Student: The target is the Mlr4654 protein from Hyphomicrobiales.

Its sequence is: MTLFRMAAFAALVFATSAQAADMAFFVKNLRKEAVAVELFSRDRETVWPGNDKVFLIDPGSQKSVPLTCNQGEHICYGAWVDGNDQISAGVGPDNDQPCDNCCFICVEHSTETIDLVP

The starting minibinder is: GEEEERELGRDFMEFLTSPENIHYYEEFLASTTAEERNAVASRFFEKLEEENPDLFERLKAFMRSDLAEPVEEYTDGQLLALLVGFALFMQ

Computed backbone of the complex, before any changes:
């Protein structure tokens, strides 16, 4: 009885799942070059788009990036000039650069704008 | 252009917030899992295609041009959330 109750308690704790939310980033490339973008979770090992892909944003264009994330999850962007990752923004191509305004909170139906400036 | 996109967002929001359809948005917001949101969004898009096929086609064309990845990479829940965010952003 005691062991069964502890197992049930542990199952209840693990059954509490994060609430999924759908949000979007509007990424505006104000540069003359194409820019690659990745989004990184700070709270788990998720990257968007994933599978060794990037969001590629043409010069002067804006693209929408919808994603499903956990409510309250911290999501940061990394960006770099296509073909030249020495010119980078956000937390960089490897998610290892300091940046004060590059992370956002996953909130249901929220939208966030990322302006990629020269 | 931008004027056309603003009109599209307005037309979308008028359809979604009409008395007949507002319950889809309310159900969507009340959903706690991606699976639930996808189911609600799918029913909404079926209603939209049937009731206003012109608006549906305009929204599909917009999403194909605006999304960073092909439309097929996204769930209906993600697409509905995007369209709501787009419509509010353009206002």
């Amino acid at each position: 009885m005691t062991l069964f109750r502890m197992a049930a308690f542990a199952a209840l704790v693990f059954a509490t799942s994060a609430q999924a939310a759908d949000m979007a980033f509007f990424v505006k490339n104000l540069r003359k070059e194409a820019v690659a973008v990745e989004l990184f979770s700070r709270d788990r090992e998720t990257v968007w788009p994933g599978n060794d892909k990037v969001f590629l944003i043409d010069p002067g264009s804006q693209k929408s990036v919808p994603l499903t994330c956990n409510q309250g999850e911290h999501i940061c962007y990394g960006a770099w000039v296509d073909g030249n990752d020495q010119i980078s923004a956000g937390v960089g191509p490897d998610n290892d650069q300091p940046c004060d305004n590059c992370c956002f909170i996953c909130v249901e139906h929220s939208t966030e704008t990322i302006d990629l400036v020269p | 252009g931008e004027e056309e996109e603003r009109e599209l967002g307005r037309d979308f929001m008028e359809f979604l917030t009409s008395p007949e359809n507002i319950h889809y948005y309310e159900e969507f917001l009340a959903s706690t899992t991606a699976e639930e949101r996808n189911a609600v969004a799918s029913r909404f898009f079926e209603k939209l295609e049937e009731e206003n096929p012109d608006l549906f086609e305009r929204l599909k064309a917009f999403m194909r041009s605006d999304l960073a990845e092909p439309v097929e990479e996204y769930t209906d829940g993600q697409l509905l959330a995007l369209l709501v965010g787009f419509a509010l952003f353009m206002q």

Tutor: All structures and binding effects here are computed predictions, with no experimental measurements behind them.

Student: What does the binder change R37W do?

Tutor: It scores below the start. R37, in helix 3, forms salt bridges with target D22 and E108. Tryptophan has no charge to offer these acids, which may explain why the mutant cannot be placed reliably.

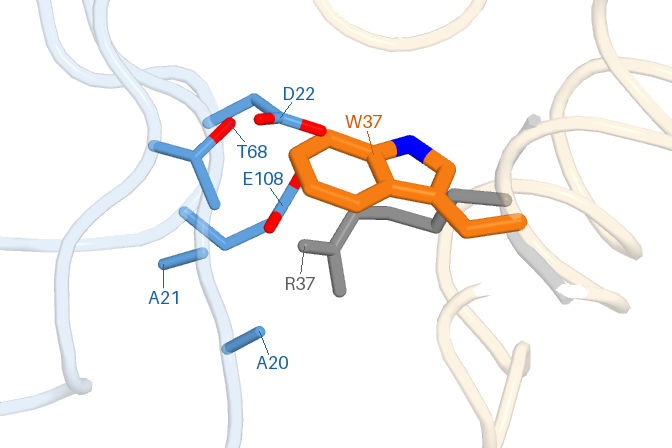
R37W near target D22 and E108, with the old side chain gray, the new one orange and target residues blue. Here and below, any dashes link polar atoms that lie close in one sampled model; the text counts only contacts that most of the models share.

Student: And F89Q, in helix 5?

Tutor: That is predicted to strengthen binding, so this mutant becomes the parent sequence. Like phenylalanine, glutamine rests against target F26, but its amide adds a hydrogen bond to target T113, a plausible source of the gain.

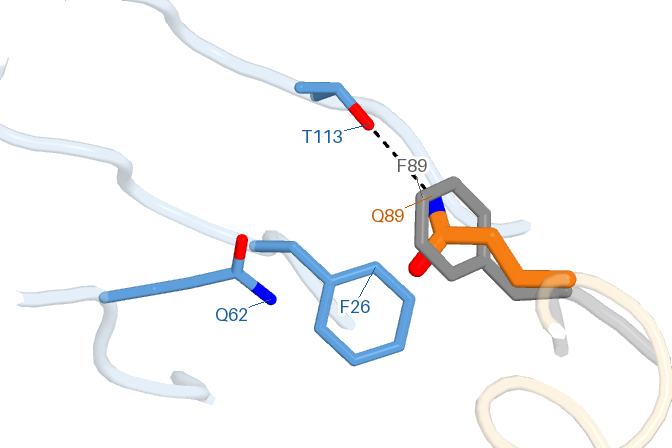
F89Q beside target F26, Q62 and T113.

Student: What about D66S, in helix 4?

Tutor: It scores far above the parent sequence and is kept. Serine preserves the backbone pairing with target S64, though aspartate's additional hydrogen bond goes. Elsewhere, binder Y25 gains a hydrogen bond to target H109. Perhaps a small, neutral side chain is easier to bury against this strand.

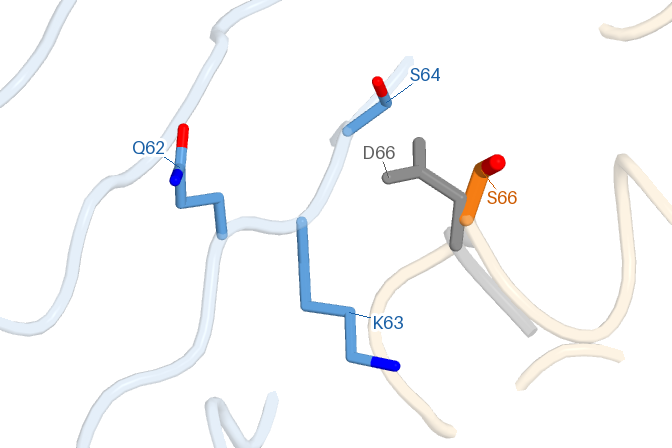
D66S with target Q62, K63 and S64.

Student: How does F28W fare, in helix 2?

Tutor: It is computed to be strongly unfavorable. Phenylalanine only grazes target D22 and E108. Tryptophan leans on target H109, but binder Y25 and L29 lose their contacts, suggesting that the larger ring fits poorly among these neighbors.

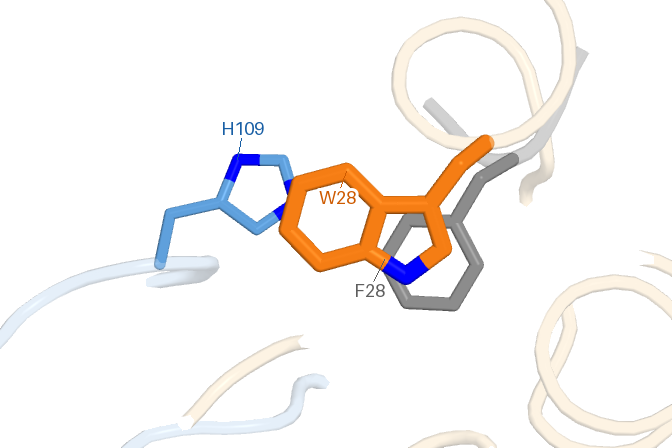
F28W next to target H109.

Student: What happens with R37H?

Tutor: Binding is predicted to weaken greatly. Histidine hydrogen-bonds to target D22 and E108, but arginine's salt bridges and its bond to the target A20 backbone disappear. A shorter, mostly neutral side chain seems a poor substitute here.

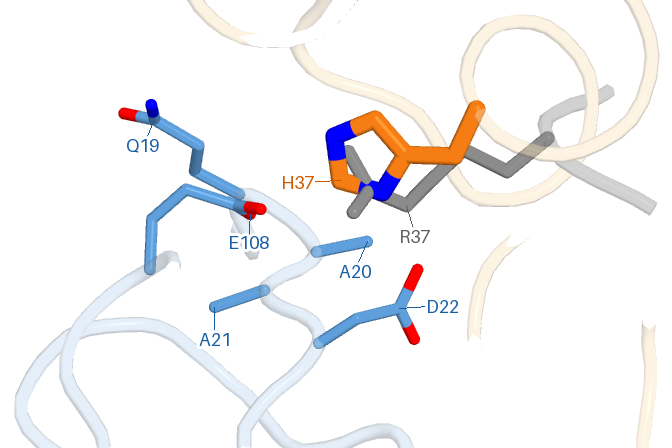
R37H among target A20, A21, D22 and E108.

Student: And L67M, in the loop after helix 4?

Tutor: This mutant scores far below the parent sequence. Both side chains lie against target P66, so the local contacts do not explain the drop. Farther along, binder E73 loses a salt bridge to target K53, which may contribute.

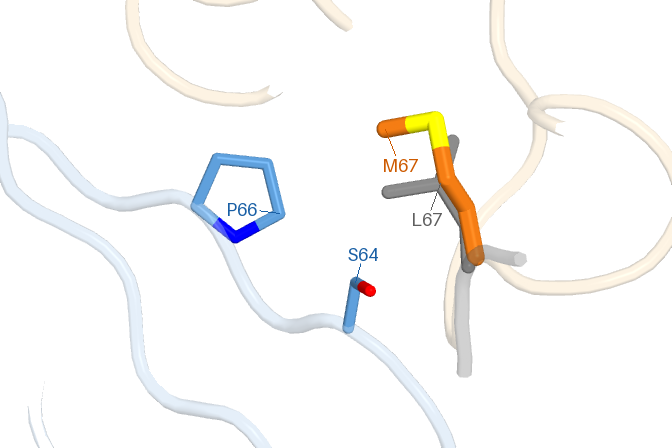
L67M beside target S64 and P66.

Student: Suppose R37L, A68L, E73F and Y74L come together.

Tutor: They are predicted to be very damaging, leaving no dependable binding pose. They remove the charges that pair with target D22, E108 and K53, and alter side chains covering target F55 and P66. No single change can be blamed.

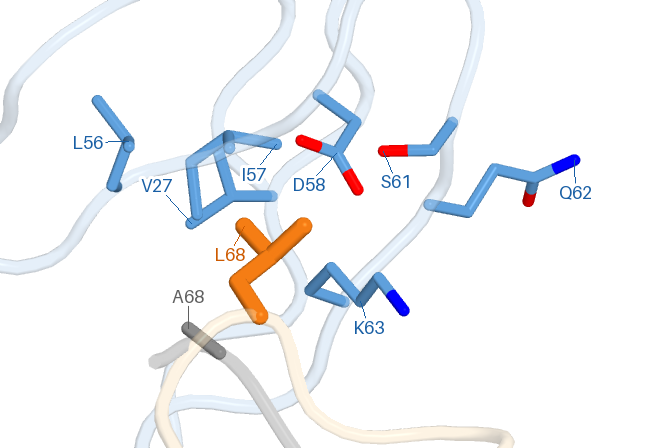
A68L overlaid near target I57, Q62 and K63.

Student: What does L67K do?

Tutor: It is computed to be highly unfavorable, and the binder's placement becomes uncertain. Leucine gives target P66 a nonpolar partner, whereas lysine brings a charge. Since methionine also fares badly, leucine's branched shape may matter too.

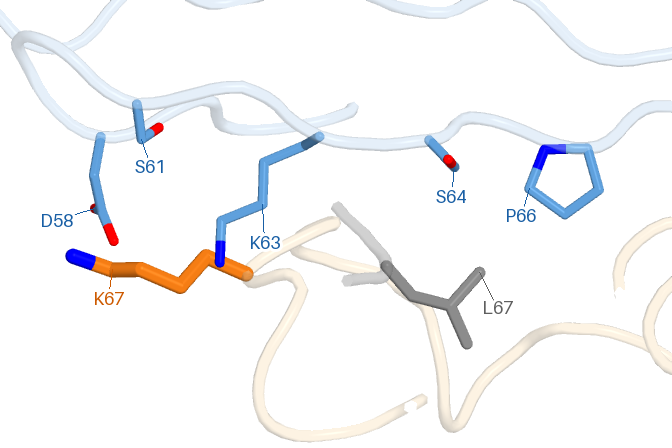
L67K overlaid near target K63, S64 and P66.

Student: How about Y25E, A34L, T75K and Q78L?

Tutor: The mutant scores far below the parent sequence and has no clear docking position. Binder A34 and T75 hardly reach the target, but Y25 and Q78 hydrogen-bond to target H109 and T68, respectively. Replacing those partners could be costly, though neither change is isolated.

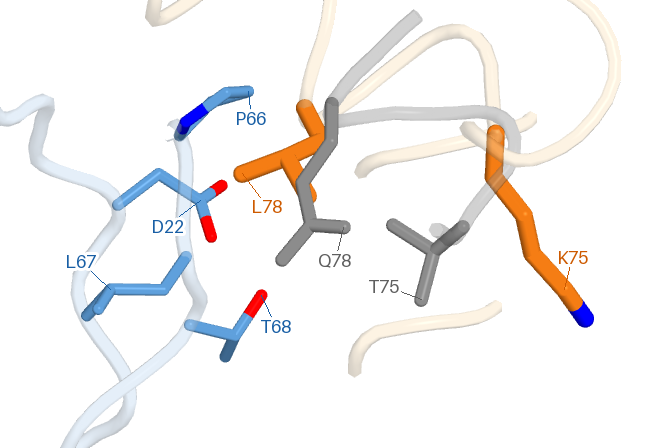
Q78L and T75K with target D22, P66, L67 and T68.

Student: And F28W, R37G, A81T and L82F?

Tutor: Together they are predicted to be advantageous, and all four enter the parent sequence. The binder shifts. Its W28 and S31 now hydrogen-bond to target H109 in place of Y25, and its A34 pairs with the target A20 backbone. In helix 5, residue 81 trades target D22 for M23 and H109, while residue 82 extends from target S64 to F26 and P66 as well.

Glycine gives up arginine's salt bridges, and F28W alone scores poorly, so the changes probably depend on each other. Removing the long arginine may allow the new fit.

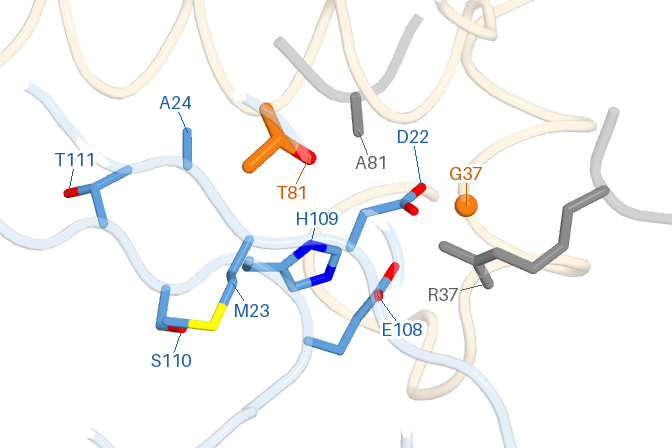
A81T and R37G near target D22, M23, E108 and H109.

Student: What follows from W28E, L29Q, S65Y and G77Y?

Tutor: They are predicted to weaken binding sharply, with no trustworthy pose. The ring against target H109 is removed, and a bulky tyrosine replaces the glycine near target D22. Either might disrupt the fit, as might the other changes.

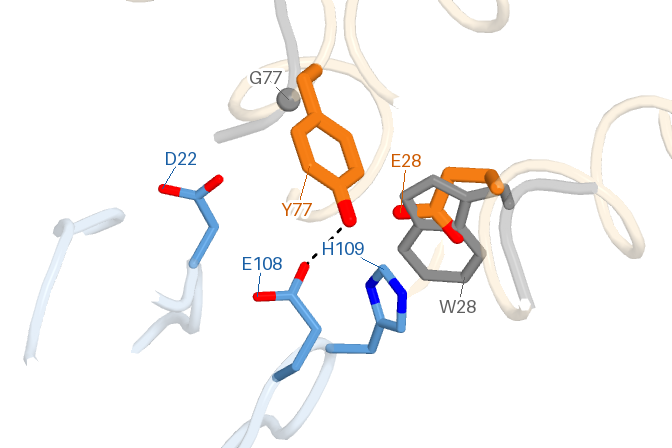
G77Y and W28E with target D22, E108 and H109.

Student: What about G77R alone, in helix 5?

Tutor: It scores far below the parent sequence. Where glycine scarcely meets the target, arginine forms salt bridges with target D22 and E108. However, binder S31 and A34 lose their hydrogen bonds to target H109 and A20. The added bulk may prevent a close approach.

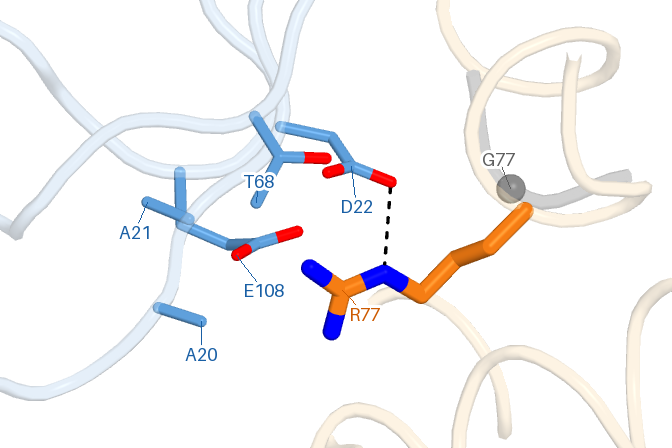
G77R near target A20, D22 and E108.

Student: How do T32S, A34E, L67V and Q78H fare?

Tutor: The set is computed to be unfavorable. Histidine retains the hydrogen bond to target T68, but valine loses leucine's contact with target S64, and binder E34 brings a negative charge close to target D22. Repulsion is one possible cause.

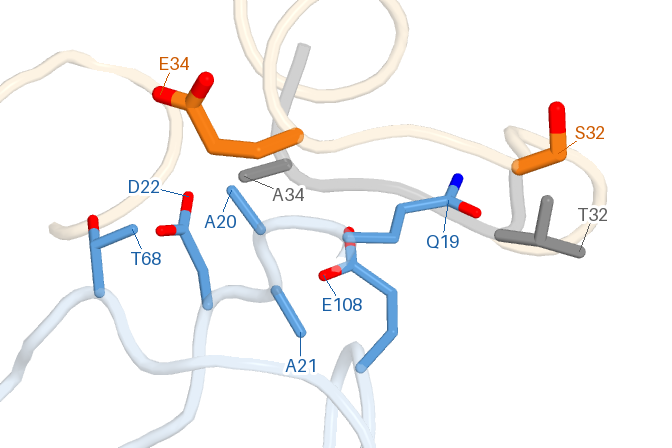
A34E and T32S beside target Q19, A20 and D22.

Student: And W28R, L29H, T32E and Q89Y?

Tutor: This combination is predicted to be severely damaging. Tyrosine keeps the contacts with target F26 and T113, and histidine bonds to target H109. Yet binder residues 28, 31, 32 and 34 all lose backbone hydrogen bonds, suggesting that this stretch sits less snugly.

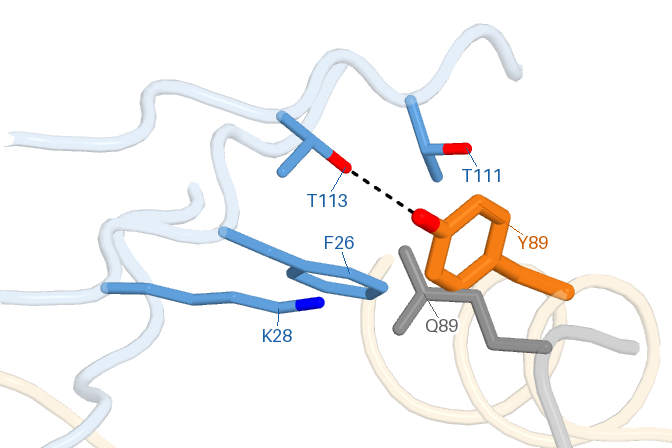
Q89Y with target F26, K28, T111 and T113.

Student: What of T33S, S65N, L67E and Q78R?

Tutor: They score far below the parent sequence. Serine still meets target Q19, and arginine adds a hydrogen bond to target D22. However, binder residue 65 lets go of target K63, and glutamate loses target S64 while putting a charge against P66. Those costs may outweigh the added bonding.

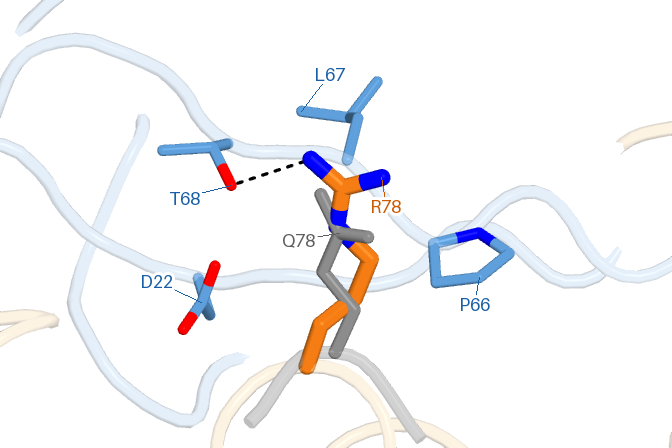
Q78R among target D22, P66, L67 and T68.

Student: What does S65Q do, in helix 4?

Tutor: It is predicted to be tolerated, without a gain, so the parent sequence stays. The hydrogen bond to target K63 persists, presumably because it uses the binder's backbone.

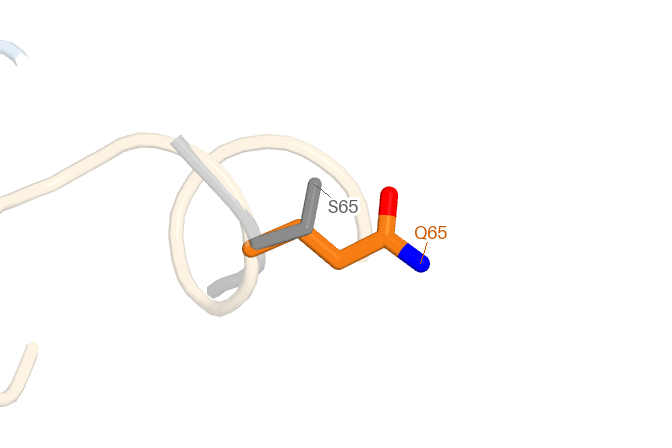
S65Q on the binder, with no target residue near enough to draw.

Student: And A68V, in the following loop?

Tutor: It scores about level with the parent sequence and is not kept. Valine maintains the contact with target F55 and backbone pairing with S64, and adds packing along target K63 to V65. Losses elsewhere, including binder Q89's bond to target T113, may offset that.

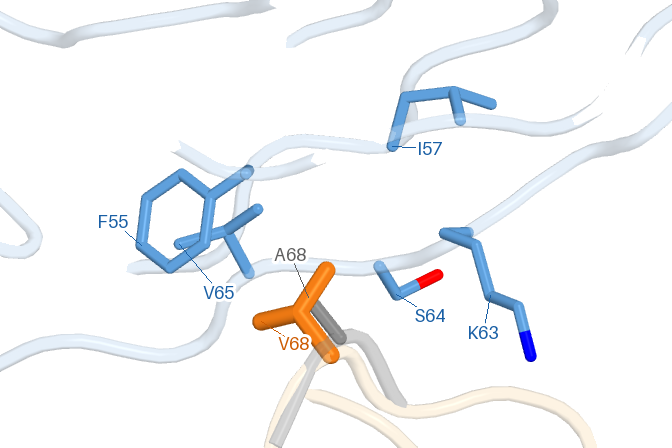
A68V beside target F55, K63, S64 and V65.

Student: How about L29V, in helix 2?

Tutor: The change is computed to be neutral, and leucine stays. Either side chain only brushes target H109, so little seems to be at stake.

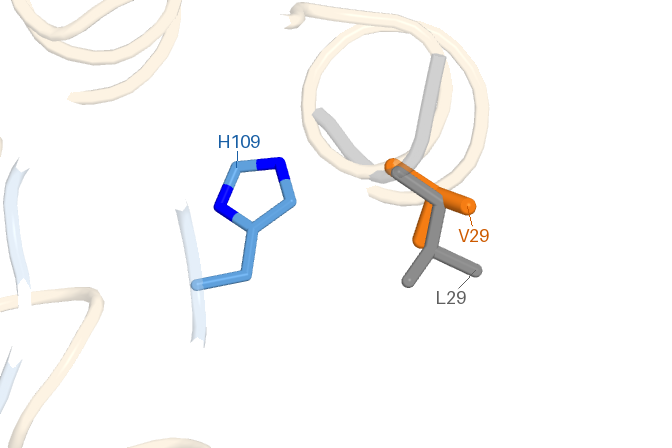
L29V near target H109.

Student: Which design is best overall?

Tutor: The one carrying F28W, R37G, D66S, A81T, L82F and F89Q. It scores far above the start, with a confidently predicted interface.

Its sequence is: GEEEERELGRDFMEFLTSPENIHYYEEWLASTTAEEGNAVASRFFEKLEEENPDLFERLKAFMRSSLAEPVEEYTDGQLLTFLVGFALQMQ

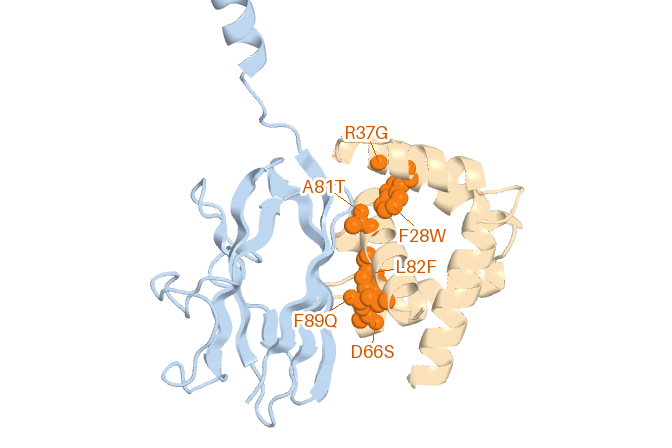
The final complex, with the target pale blue, the binder pale orange and side chains that differ from the start as orange spheres.

Student: So what does this target want from a binder?

Tutor: The predictions favor backbone pairing with target S64 through binder residues 66 and 68, with serine at 66 and alanine or valine at 68. Around this they favor nonpolar packing: binder L67 and Y74 on target P66, and binder F82 and F86 on target F26. Glutamines at binder 78 and 89 supply hydrogen bonds to target T68 and T113.

They also favor binder W28, G37, T81 and F82 as a set, with W28 and S31 holding target H109 and A34 paired with target A20. Without that set, arginine is preferred to histidine or tryptophan at binder 37, and phenylalanine to tryptophan at 28.

They argue against methionine or lysine at binder 67, a bulky residue such as arginine at 77 and, less certainly, an acid beside target D22. Even new salt bridges can be unfavorable when backbone hydrogen bonds are lost in the exchange.